# A nanobody against the helical face of a Bacteroides stress-response barrel

A lysine stood out at this site, its long, positively charged side chain set on a helix among an aspartate, a glutamine, a valine and a threonine. It belonged to the target, the stress-response A/B barrel domain-containing protein of Bacteroides reticulotermitis.

Target sequence: MYRHIFNGVVKEGISEETIEARLDALQVLKTLPQAKSVTIGRNLQWYTPQEVLIVIADFKNKSDWEAFVTSAEHTALDEVASEVFDLEKSCGYQIEY

Starting nanobody: QVQLVETGGGLVQAGGSLRLSCAASGNIDGINFYGWFRQAPGKQRELVAAIFSDGFTIYADSVKGRFTISRDNTKGSVYLQMNSLKPEDTAVYYCAAFDPENRYDGTVYWGRGTQVTVSS

Computed backbone of the complex, before any changes:
């Protein structure tokens, strides 16, 4: 199994309404059949006091991950990502487990 | 319990237009997005367009500038205006609704689909 983890660091000055709207928009990724699971959440800041929206998606193989990240859903979200996310501080990681 | 019924599909010549309608009924207060998806024979279901409760919209690259998703909150209706249709738009079109029962889990409801066929 492979796990993709995206940490979207929210820009300074983004309103609570906009953060919640972007969390809602990210839920469209749960419709993608290539992922075994998709979890989306807002960093609770129990440890690091940073506004981060987190996407965690699991895949059986790399080709399913490639189909997920090149999907119309993902591509459409990418085109507007910089409106809310600081892309220089945001990151994505993949692990095997 | 959400029910989705699509109408407006049919046969049209390339360059023509169609308007799809989706009537949503049941416990729709919690729905945070509606979408149109399509599936051509031998292909995976793909997003066409989605509209969120705050009016934010997303579109597949292949339909940008040609298709418009809209919503009538008073009627529980979602629409897809399809202009400049191409043979590659031929597919079964499905309405979908997402209910995030809590922010991290949720249910996608699907309609039965409506056939759109674009002849060359």
């Amino acid at each position: 199994m492979y796990r993709h983890i995206f940490n979207g660091v929210v820009k300074e000055g983004i309103s609570e309404e906009t953060i919640e709207a972007r969390l809602d928009a990210l839920q469209v990724l749960k419709t993608l059949p290539q992922a075994k699971s998709v979890t989306i959440g807002r960093n609770l800041q129990w440890y690091t006091p940073q506004e981060v929206l987190i996407v965690i998606a699991d895949f059986k193989n790399k080709s399913d991950w490639e189909a997920f990240v090149t999907s119309a859903e993902h591509t459409a979200l990418d085109e507007v990502a910089s409106e809310v996310f600081d892309l220089e501080k945001s990151c994505g990681y993949q692990i095997e487990y | 319990q959400v029910q989705l019924v699509e109408t407006g599909g049919g046969l049209v010549q390339a360059g023509g237009s169609l308007r799809l309608s989706c009537a949503a009924s049941g416990n729709i207060d919690g729905i945070n997005f509606y979408g149109w998806f399509r599936q051509a024979p031998g292909k995976q279901r793909e997003l066409v367009a989605a509209i969120f409760s705050d009016g934010f919209t997303i579109y597949a690259d292949s339909v940008k500038g040609r298709f418009t998703i809209s919503r009538d909150n008073t009627k529980g209706s979602v629409y897809l205006q399809m202009n400049s249709l191409k043979p590659e738009d031929t597919a079964v079109y499905y309405c979908a609704a997402f209910d995030p029962e809590n922010r991290y889990d949720g249910t996608v409801y699907w309609g039965r689909g409506t056939q759109v066929t674009v002849s060359s």

All structures and binding changes here were computed predictions, not observations. Each variant was compared with the reference, the best design up to that point. Numbering ran sequentially along each chain, without an antibody scheme.

## Proline in place of Arg103, glutamate in place of Tyr104

In the binder's CDR3, Arg103 grazed target Glu20, Leu23, Gln27, Lys30 and Ile40, while Tyr104 brushed that same lysine. Predicted binding was about unchanged. Neither replacement held a contact, suggesting that the originals contributed little in this pose.

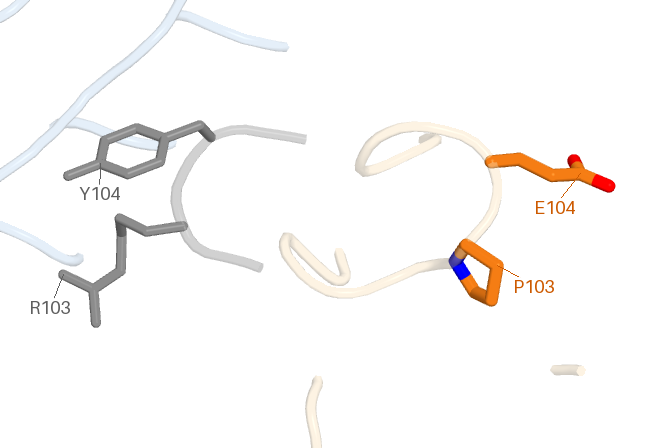
Proline and glutamate (orange) in place of Arg103 and Tyr104 (gray), with no target residue (otherwise blue) near enough to draw. Each close-up shows one of several predicted models, with close polar atoms joined by dashes; some don't hold up in repeat predictions, and the text doesn't count them.

## Leucine in place of Tyr104, glutamate in place of Asp105

Both CDR3 residues had only skimmed target Lys30. The variant performed like the reference in silico. Leu104 made a backbone hydrogen bond to the lysine, without evident benefit, and Glu105 remained marginal.

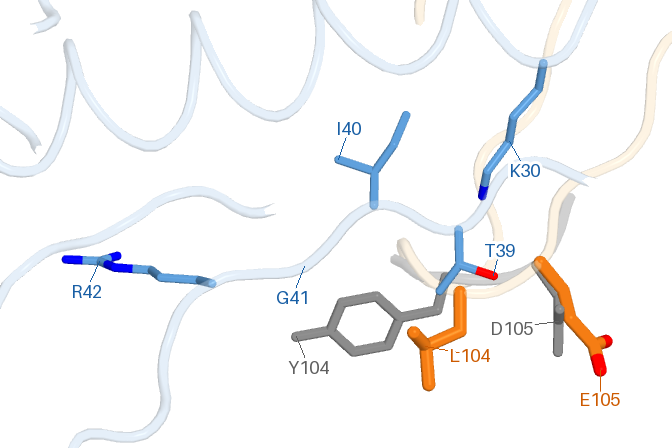
Leucine and glutamate in place of Tyr104 and Asp105, near target Lys30 and Thr39 to Arg42.

## Proline in place of Arg103, aspartate in place of Tyr104

These CDR3 neighbours lay loosely against target Lys30. Predicted binding stayed level. The pose shifted, and neither new side chain settled on the target.

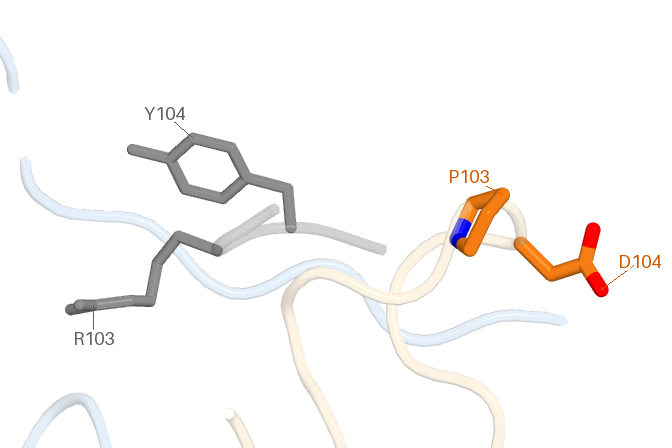
Proline and aspartate in place of Arg103 and Tyr104, with the old binder overlaid on the new pose.

## Tyrosine in place of Asp54, phenylalanine in place of Tyr104

Asp54 in CDR2 rested on target Ala21, and Tyr104 sat at the interface's edge. This variant was predicted to bind worse. It had no reliable pose to interpret, although the tolerance of position 104 elsewhere cast suspicion on the bulky tyrosine at 54.

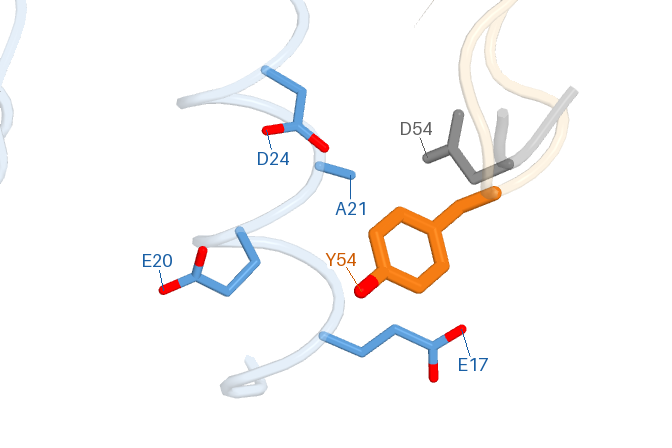
Tyrosine in place of Asp54, near target Glu17, Glu20, Ala21 and Asp24.

## Tyrosine in place of Phe52, asparagine in place of Tyr104

Phe52 in CDR2 lay against target Asp24 and Ala25, whereas Tyr104 was peripheral. The result was a comparable predicted binder. Tyr52 preserved the ring's packing and hydrogen-bonded to the backbone of target Ala25, and Asn104 met target Thr39, but these additions brought no clear gain.

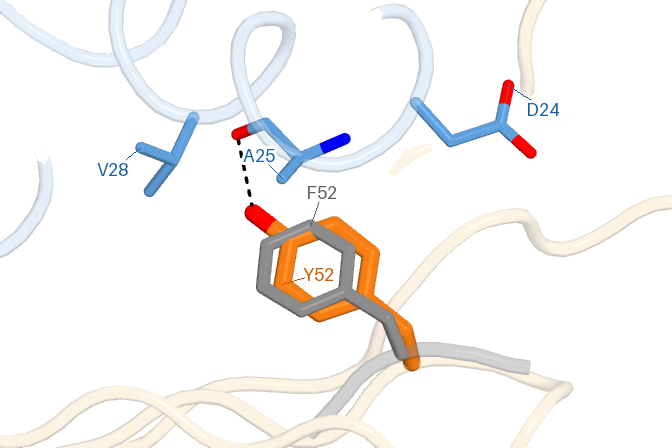
Tyrosine in place of Phe52, beside target Asp24, Ala25 and Val28.

## Proline in place of Phe33, asparagine in place of Phe56

Phe33 in CDR1 covered target Gln27, Val28 and Thr31, and Phe56 in CDR2 spanned target Ala25 and Val80. The variant underperformed in silico and could not be placed with confidence. Losing aromatic packing was a plausible cause, though either mutation might have been responsible.

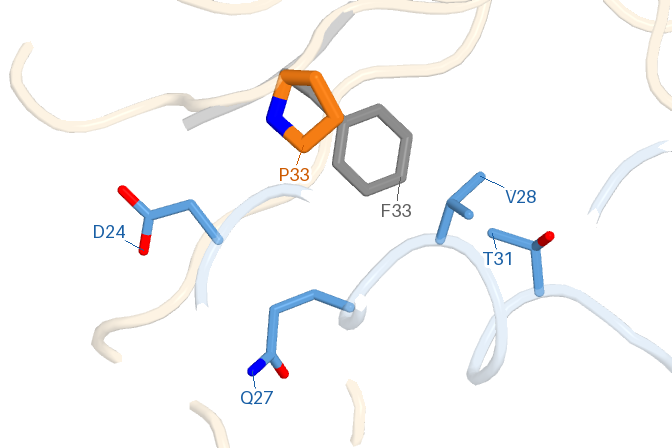
Proline in place of Phe33, overlaid on the earlier pose beside target Asp24, Gln27, Val28 and Thr31.

## Leucine in place of Tyr59, serine in place of Arg103

Tyr59 in CDR2 just reached target Ala76, and Arg103 made only glancing contacts. The variant was predicted to bind about as well as the reference. Neither replacement engaged the target, so apparently little had been given up.

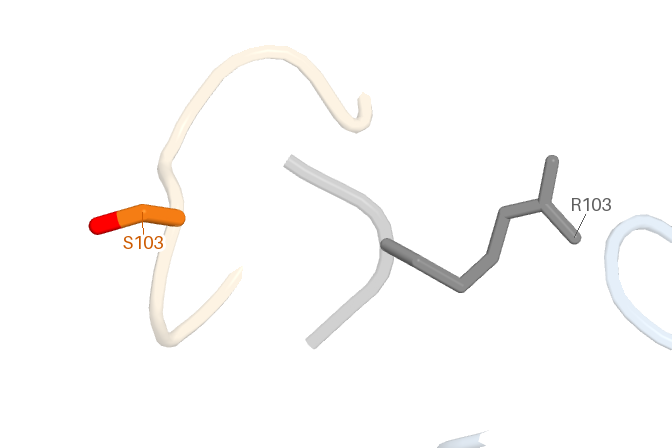
Serine in place of Arg103, with the old binder overlaid on the new pose.

## Methionine in place of Phe33, phenylalanine in place of Tyr59

The binder's Phe33 sat on target Gln27, Val28 and Thr31, while its Tyr59 grazed target Ala76. This was a poorer predicted binder, with no dependable pose. Since position 59 had tolerated leucine, the likelier problem was flexible methionine standing in for a flat ring.

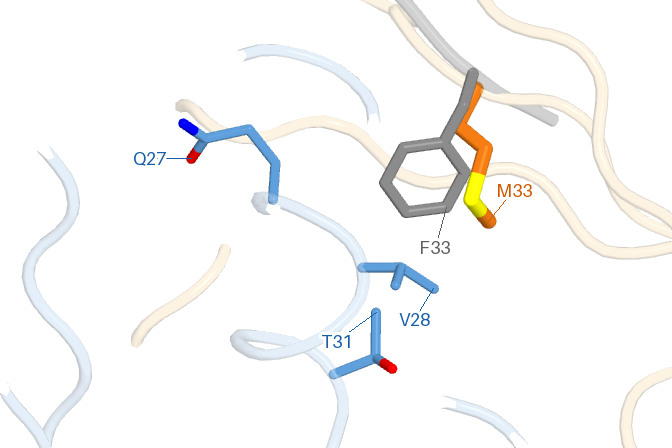
Methionine in place of Phe33, near target Gln27, Val28 and Thr31.

## Leucine in place of Phe56, alanine in place of Tyr104

Phe56 bridged target Ala25 and Val80, and the binder's Tyr104 skimmed target Lys30. Predicted binding hardly moved, leaving the starting design as the reference. Leu56 only brushed target Arg22 and Ala25, and Ala104 held no contact, which suggested that the phenylalanine had been dispensable.

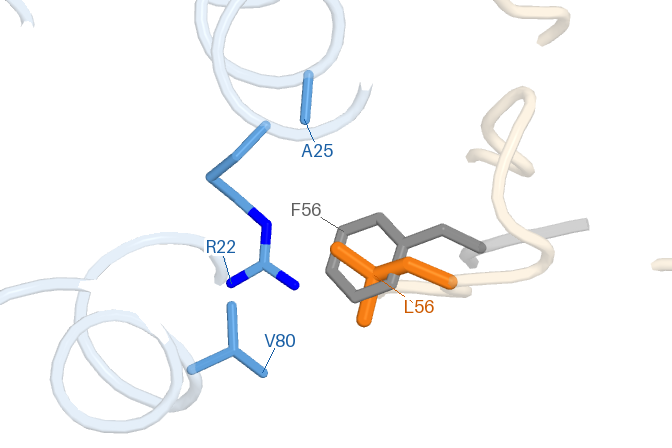
Leucine in place of Phe56, near target Arg22, Ala25 and Val80.

## Tryptophan in place of Phe56, glutamate in place of Gly106

Phe56 touched target Ala25 and Val80, while Gly106 in CDR3 had no lasting partner. The variant was predicted to bind far more tightly and became the reference.

Trp56 lay across target Ala76, Leu77 and Val80, a nonpolar patch that probably suited the broad indole. Glu106 hydrogen-bonded to the backbone of target Val38. Elsewhere, framework Arg45 bonded to the backbone of target Thr31, Phe52 moved from target Asp24 to Val28, and framework Asp61 no longer sat near the like-charged target Glu79. Neither mutation could be credited alone.

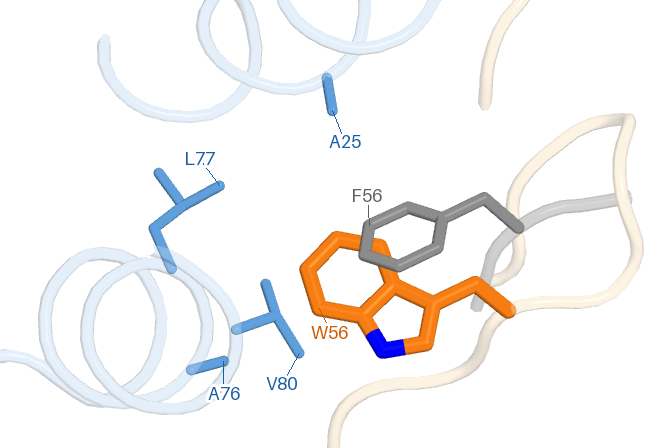
Tryptophan in place of Phe56, with target Ala25, Ala76, Leu77 and Val80.

## Arginine in place of Tyr59, isoleucine in place of Pro100

Tyr59 now grazed target Ala72, and Pro100 in CDR3 rested on target Asp24. The pair outperformed the reference in silico and was carried forward. Ile100 kept the proline's contact and Arg59 made no steady one, so these contacts did not explain the gain.

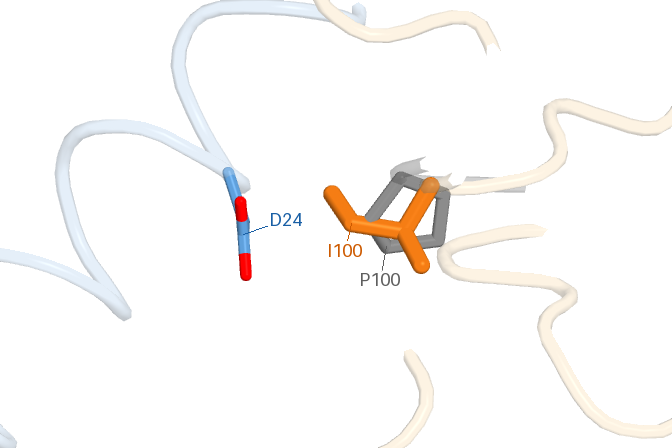
Isoleucine in place of Pro100, beside target Asp24.

## Threonine in place of Phe52, asparagine in place of Arg103

Phe52 covered target Ala25 and Val28. In this reference, Arg103 formed salt bridges with target Glu20 and Asp24, lay against Leu23 and made a backbone hydrogen bond to Lys30. The variant was predicted to bind far worse. The pose shifted, Thr52 met target Ala21 instead, and Asn103 was disengaged. Loss of the ring, the charge pairing or both probably unseated the binder.

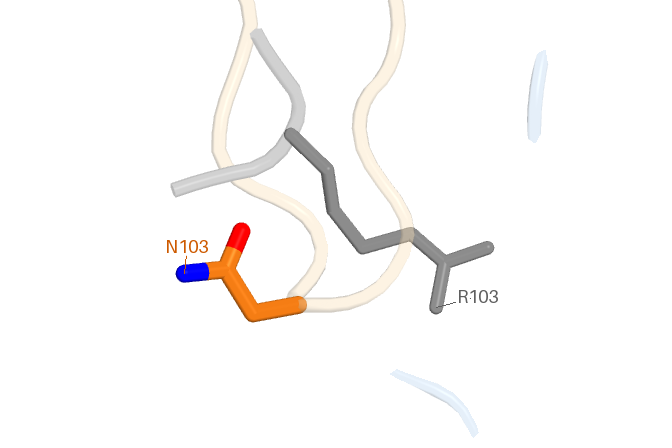
Asparagine in place of Arg103, with the old binder overlaid on the new pose.

## Proline in place of Arg103, arginine in place of Tyr104

Arg103 paired with target Glu20 and Asp24, while Tyr104 still only brushed target Lys30. The result was a much poorer predicted binder. In a shifted pose neither new residue held the target, so an arginine next door was no substitute. Proline at 103 had been harmless earlier, suggesting that Arg103 mattered only once its salt bridges had formed.

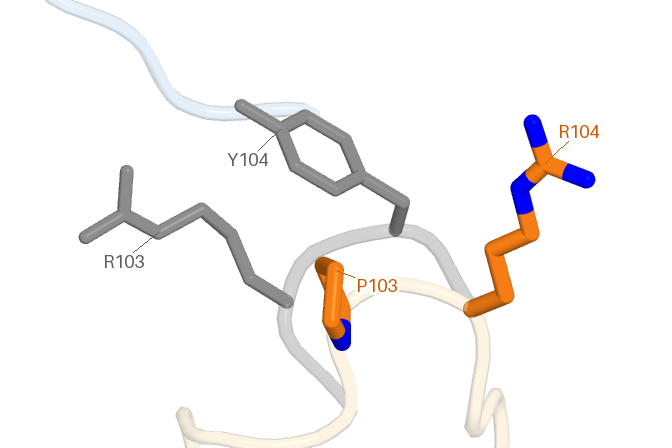
Proline and arginine in place of Arg103 and Tyr104, with the old binder overlaid on the new pose.

## Leucine in place of Phe33, glycine in place of Arg103

Phe33 covered target Gln27, Val28 and Thr31, and Arg103 held the acidic residues along that helix. The variant underperformed badly in silico and yielded no trustworthy pose. That fitted the earlier losses at both positions, without apportioning the damage.

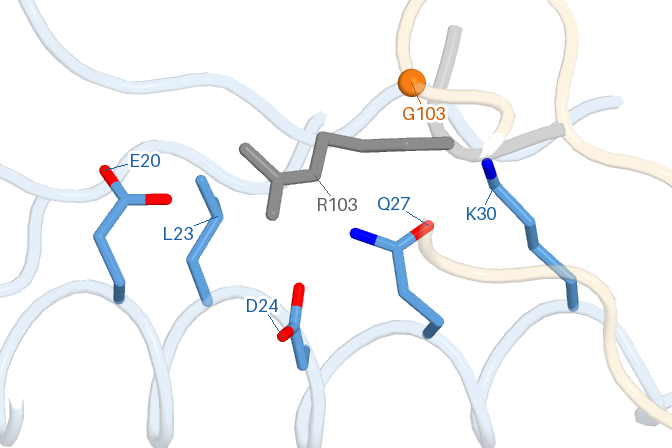
Glycine in place of Arg103, overlaid on the earlier pose beside target Glu20, Leu23, Asp24, Gln27 and Lys30.

## Glutamates in place of Phe98 and Tyr104

Phe98 in CDR3 leaned on target Gln27 and Lys30, and Tyr104 scarcely reached the lysine. This variant was predicted to bind better and became the reference. Glu98 retained the packing and added a salt bridge to target Lys30, while Glu104 held no contact. The new charge pair was the likely reason, though it was not tested alone. The gain came even though Arg103 lost target Glu20 and Leu23 and approached the lysine's like charge.

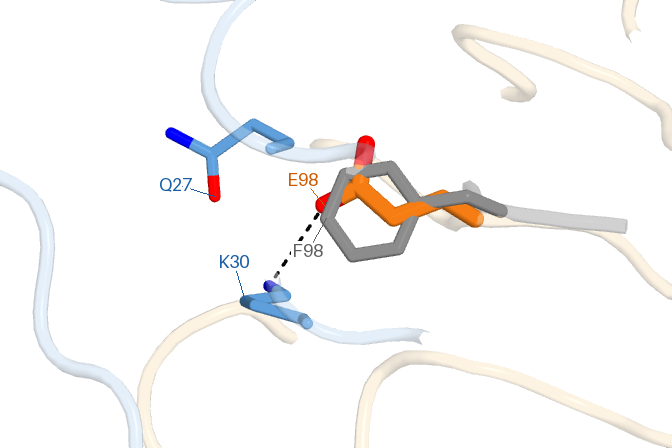
Glutamate in place of Phe98, beside target Gln27 and Lys30.

## Phenylalanine in place of Asn32, asparagine in place of Thr107

Asn32 in CDR1 nestled against target Asp24 and hydrogen-bonded to its backbone, while Thr107 in CDR3 grazed target Lys30. The variant was predicted to bind far more weakly. Phe32 touched target Asp24 and Gln27 without that bond, the binder's Phe33 lost its hold on that glutamine, and Asn107 had no steady partner. The new ring may have both removed a polar anchor and crowded its neighbour.

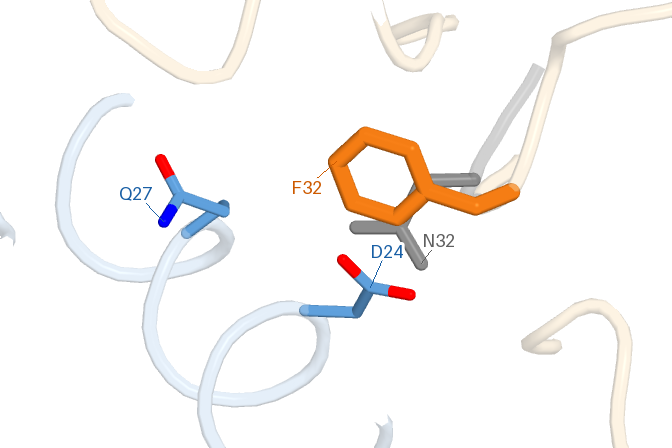
Phenylalanine in place of Asn32, beside target Asp24 and Gln27.

## Phenylalanine in place of Trp56, valine in place of Ile58

In CDR2, Trp56 now spanned target Ala25, Leu77 and Val80, and Ile58 joined target Val28 and Ala76. The variant was a poorer predicted binder. Phe56 kept only target Ala25, and Val58 only target Ala76. The smaller side chains apparently no longer reached across both helices.

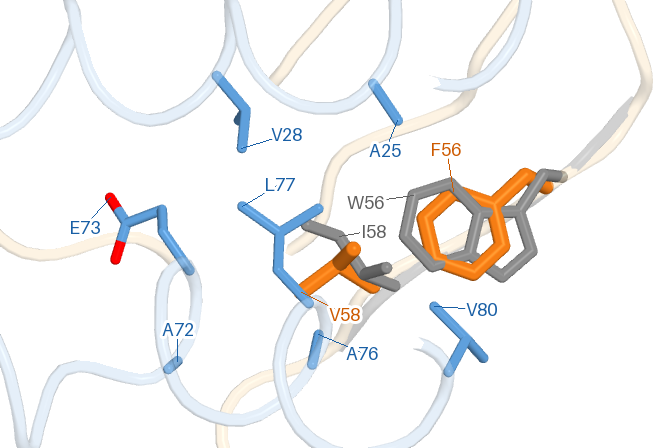
Phenylalanine and valine in place of Trp56 and Ile58, with target residues including Ala25, Val28, Ala76, Leu77 and Val80.

## Leucine in place of Thr107, glutamine in place of Val108

In CDR3, Thr107 skimmed target Lys30, and Val108 pressed against target Lys30 and Thr31. The pair underperformed in silico. Gln108 traded that packing for a hydrogen bond to the lysine's backbone, probably a poor exchange, and Leu107 found no stable contact. The binder's Phe33, Leu47 and Ile58 also lost some packing.

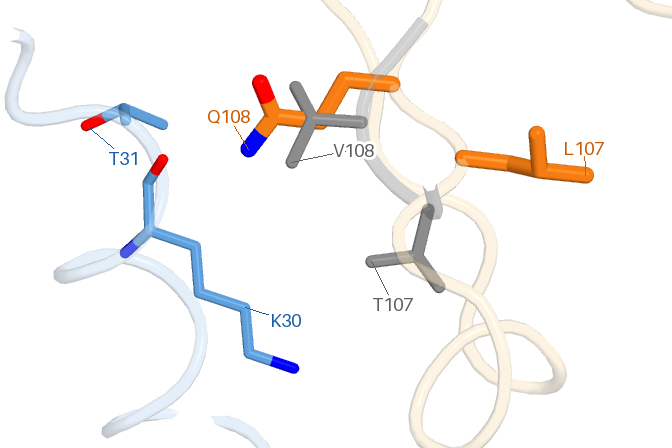
Leucine and glutamine in place of Thr107 and Val108, near target Lys30 and Thr31.

## The final design and what the predictions favored

The best design was the variant that introduced Glu98 and Glu104, which also carried Trp56, Arg59, Ile100 and Glu106. It was predicted to bind far better than the start, with a confidently modelled interface.

Final sequence: QVQLVETGGGLVQAGGSLRLSCAASGNIDGINFYGWFRQAPGKQRELVAAIFSDGWTIRADSVKGRFTISRDNTKGSVYLQMNSLKPEDTAVYYCAAEDIENREDETVYWGRGTQVTVSS

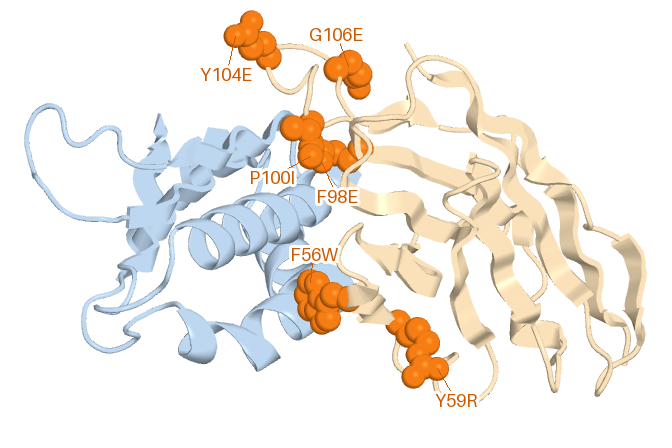
The final complex, with the target pale blue, the binder pale orange and the mutated side chains as orange spheres.

The predictions favored a nonpolar core: phenylalanine at binder position 33 over target Gln27, Val28 and Thr31, an aromatic ring at 52, and tryptophan at 56 with isoleucine at 58 spanning the helices. The binder's Phe37, Val108 and Trp110 surrounded target Thr31, and its Leu47 rested on target Ala72 and Glu73.

Around that core, they favored matched polar partners: glutamate at 98 for target Lys30, and asparagine at 32 and arginine at 103 for target Asp24. Positions 59 and 104 accepted varied chemistry. Because mutations came in pairs, these preferences remained inferences. The changes to avoid appeared to be shrinking the final core, putting bulky rings at 32 or 54, making 108 polar, and removing Arg103 once it had formed a salt bridge.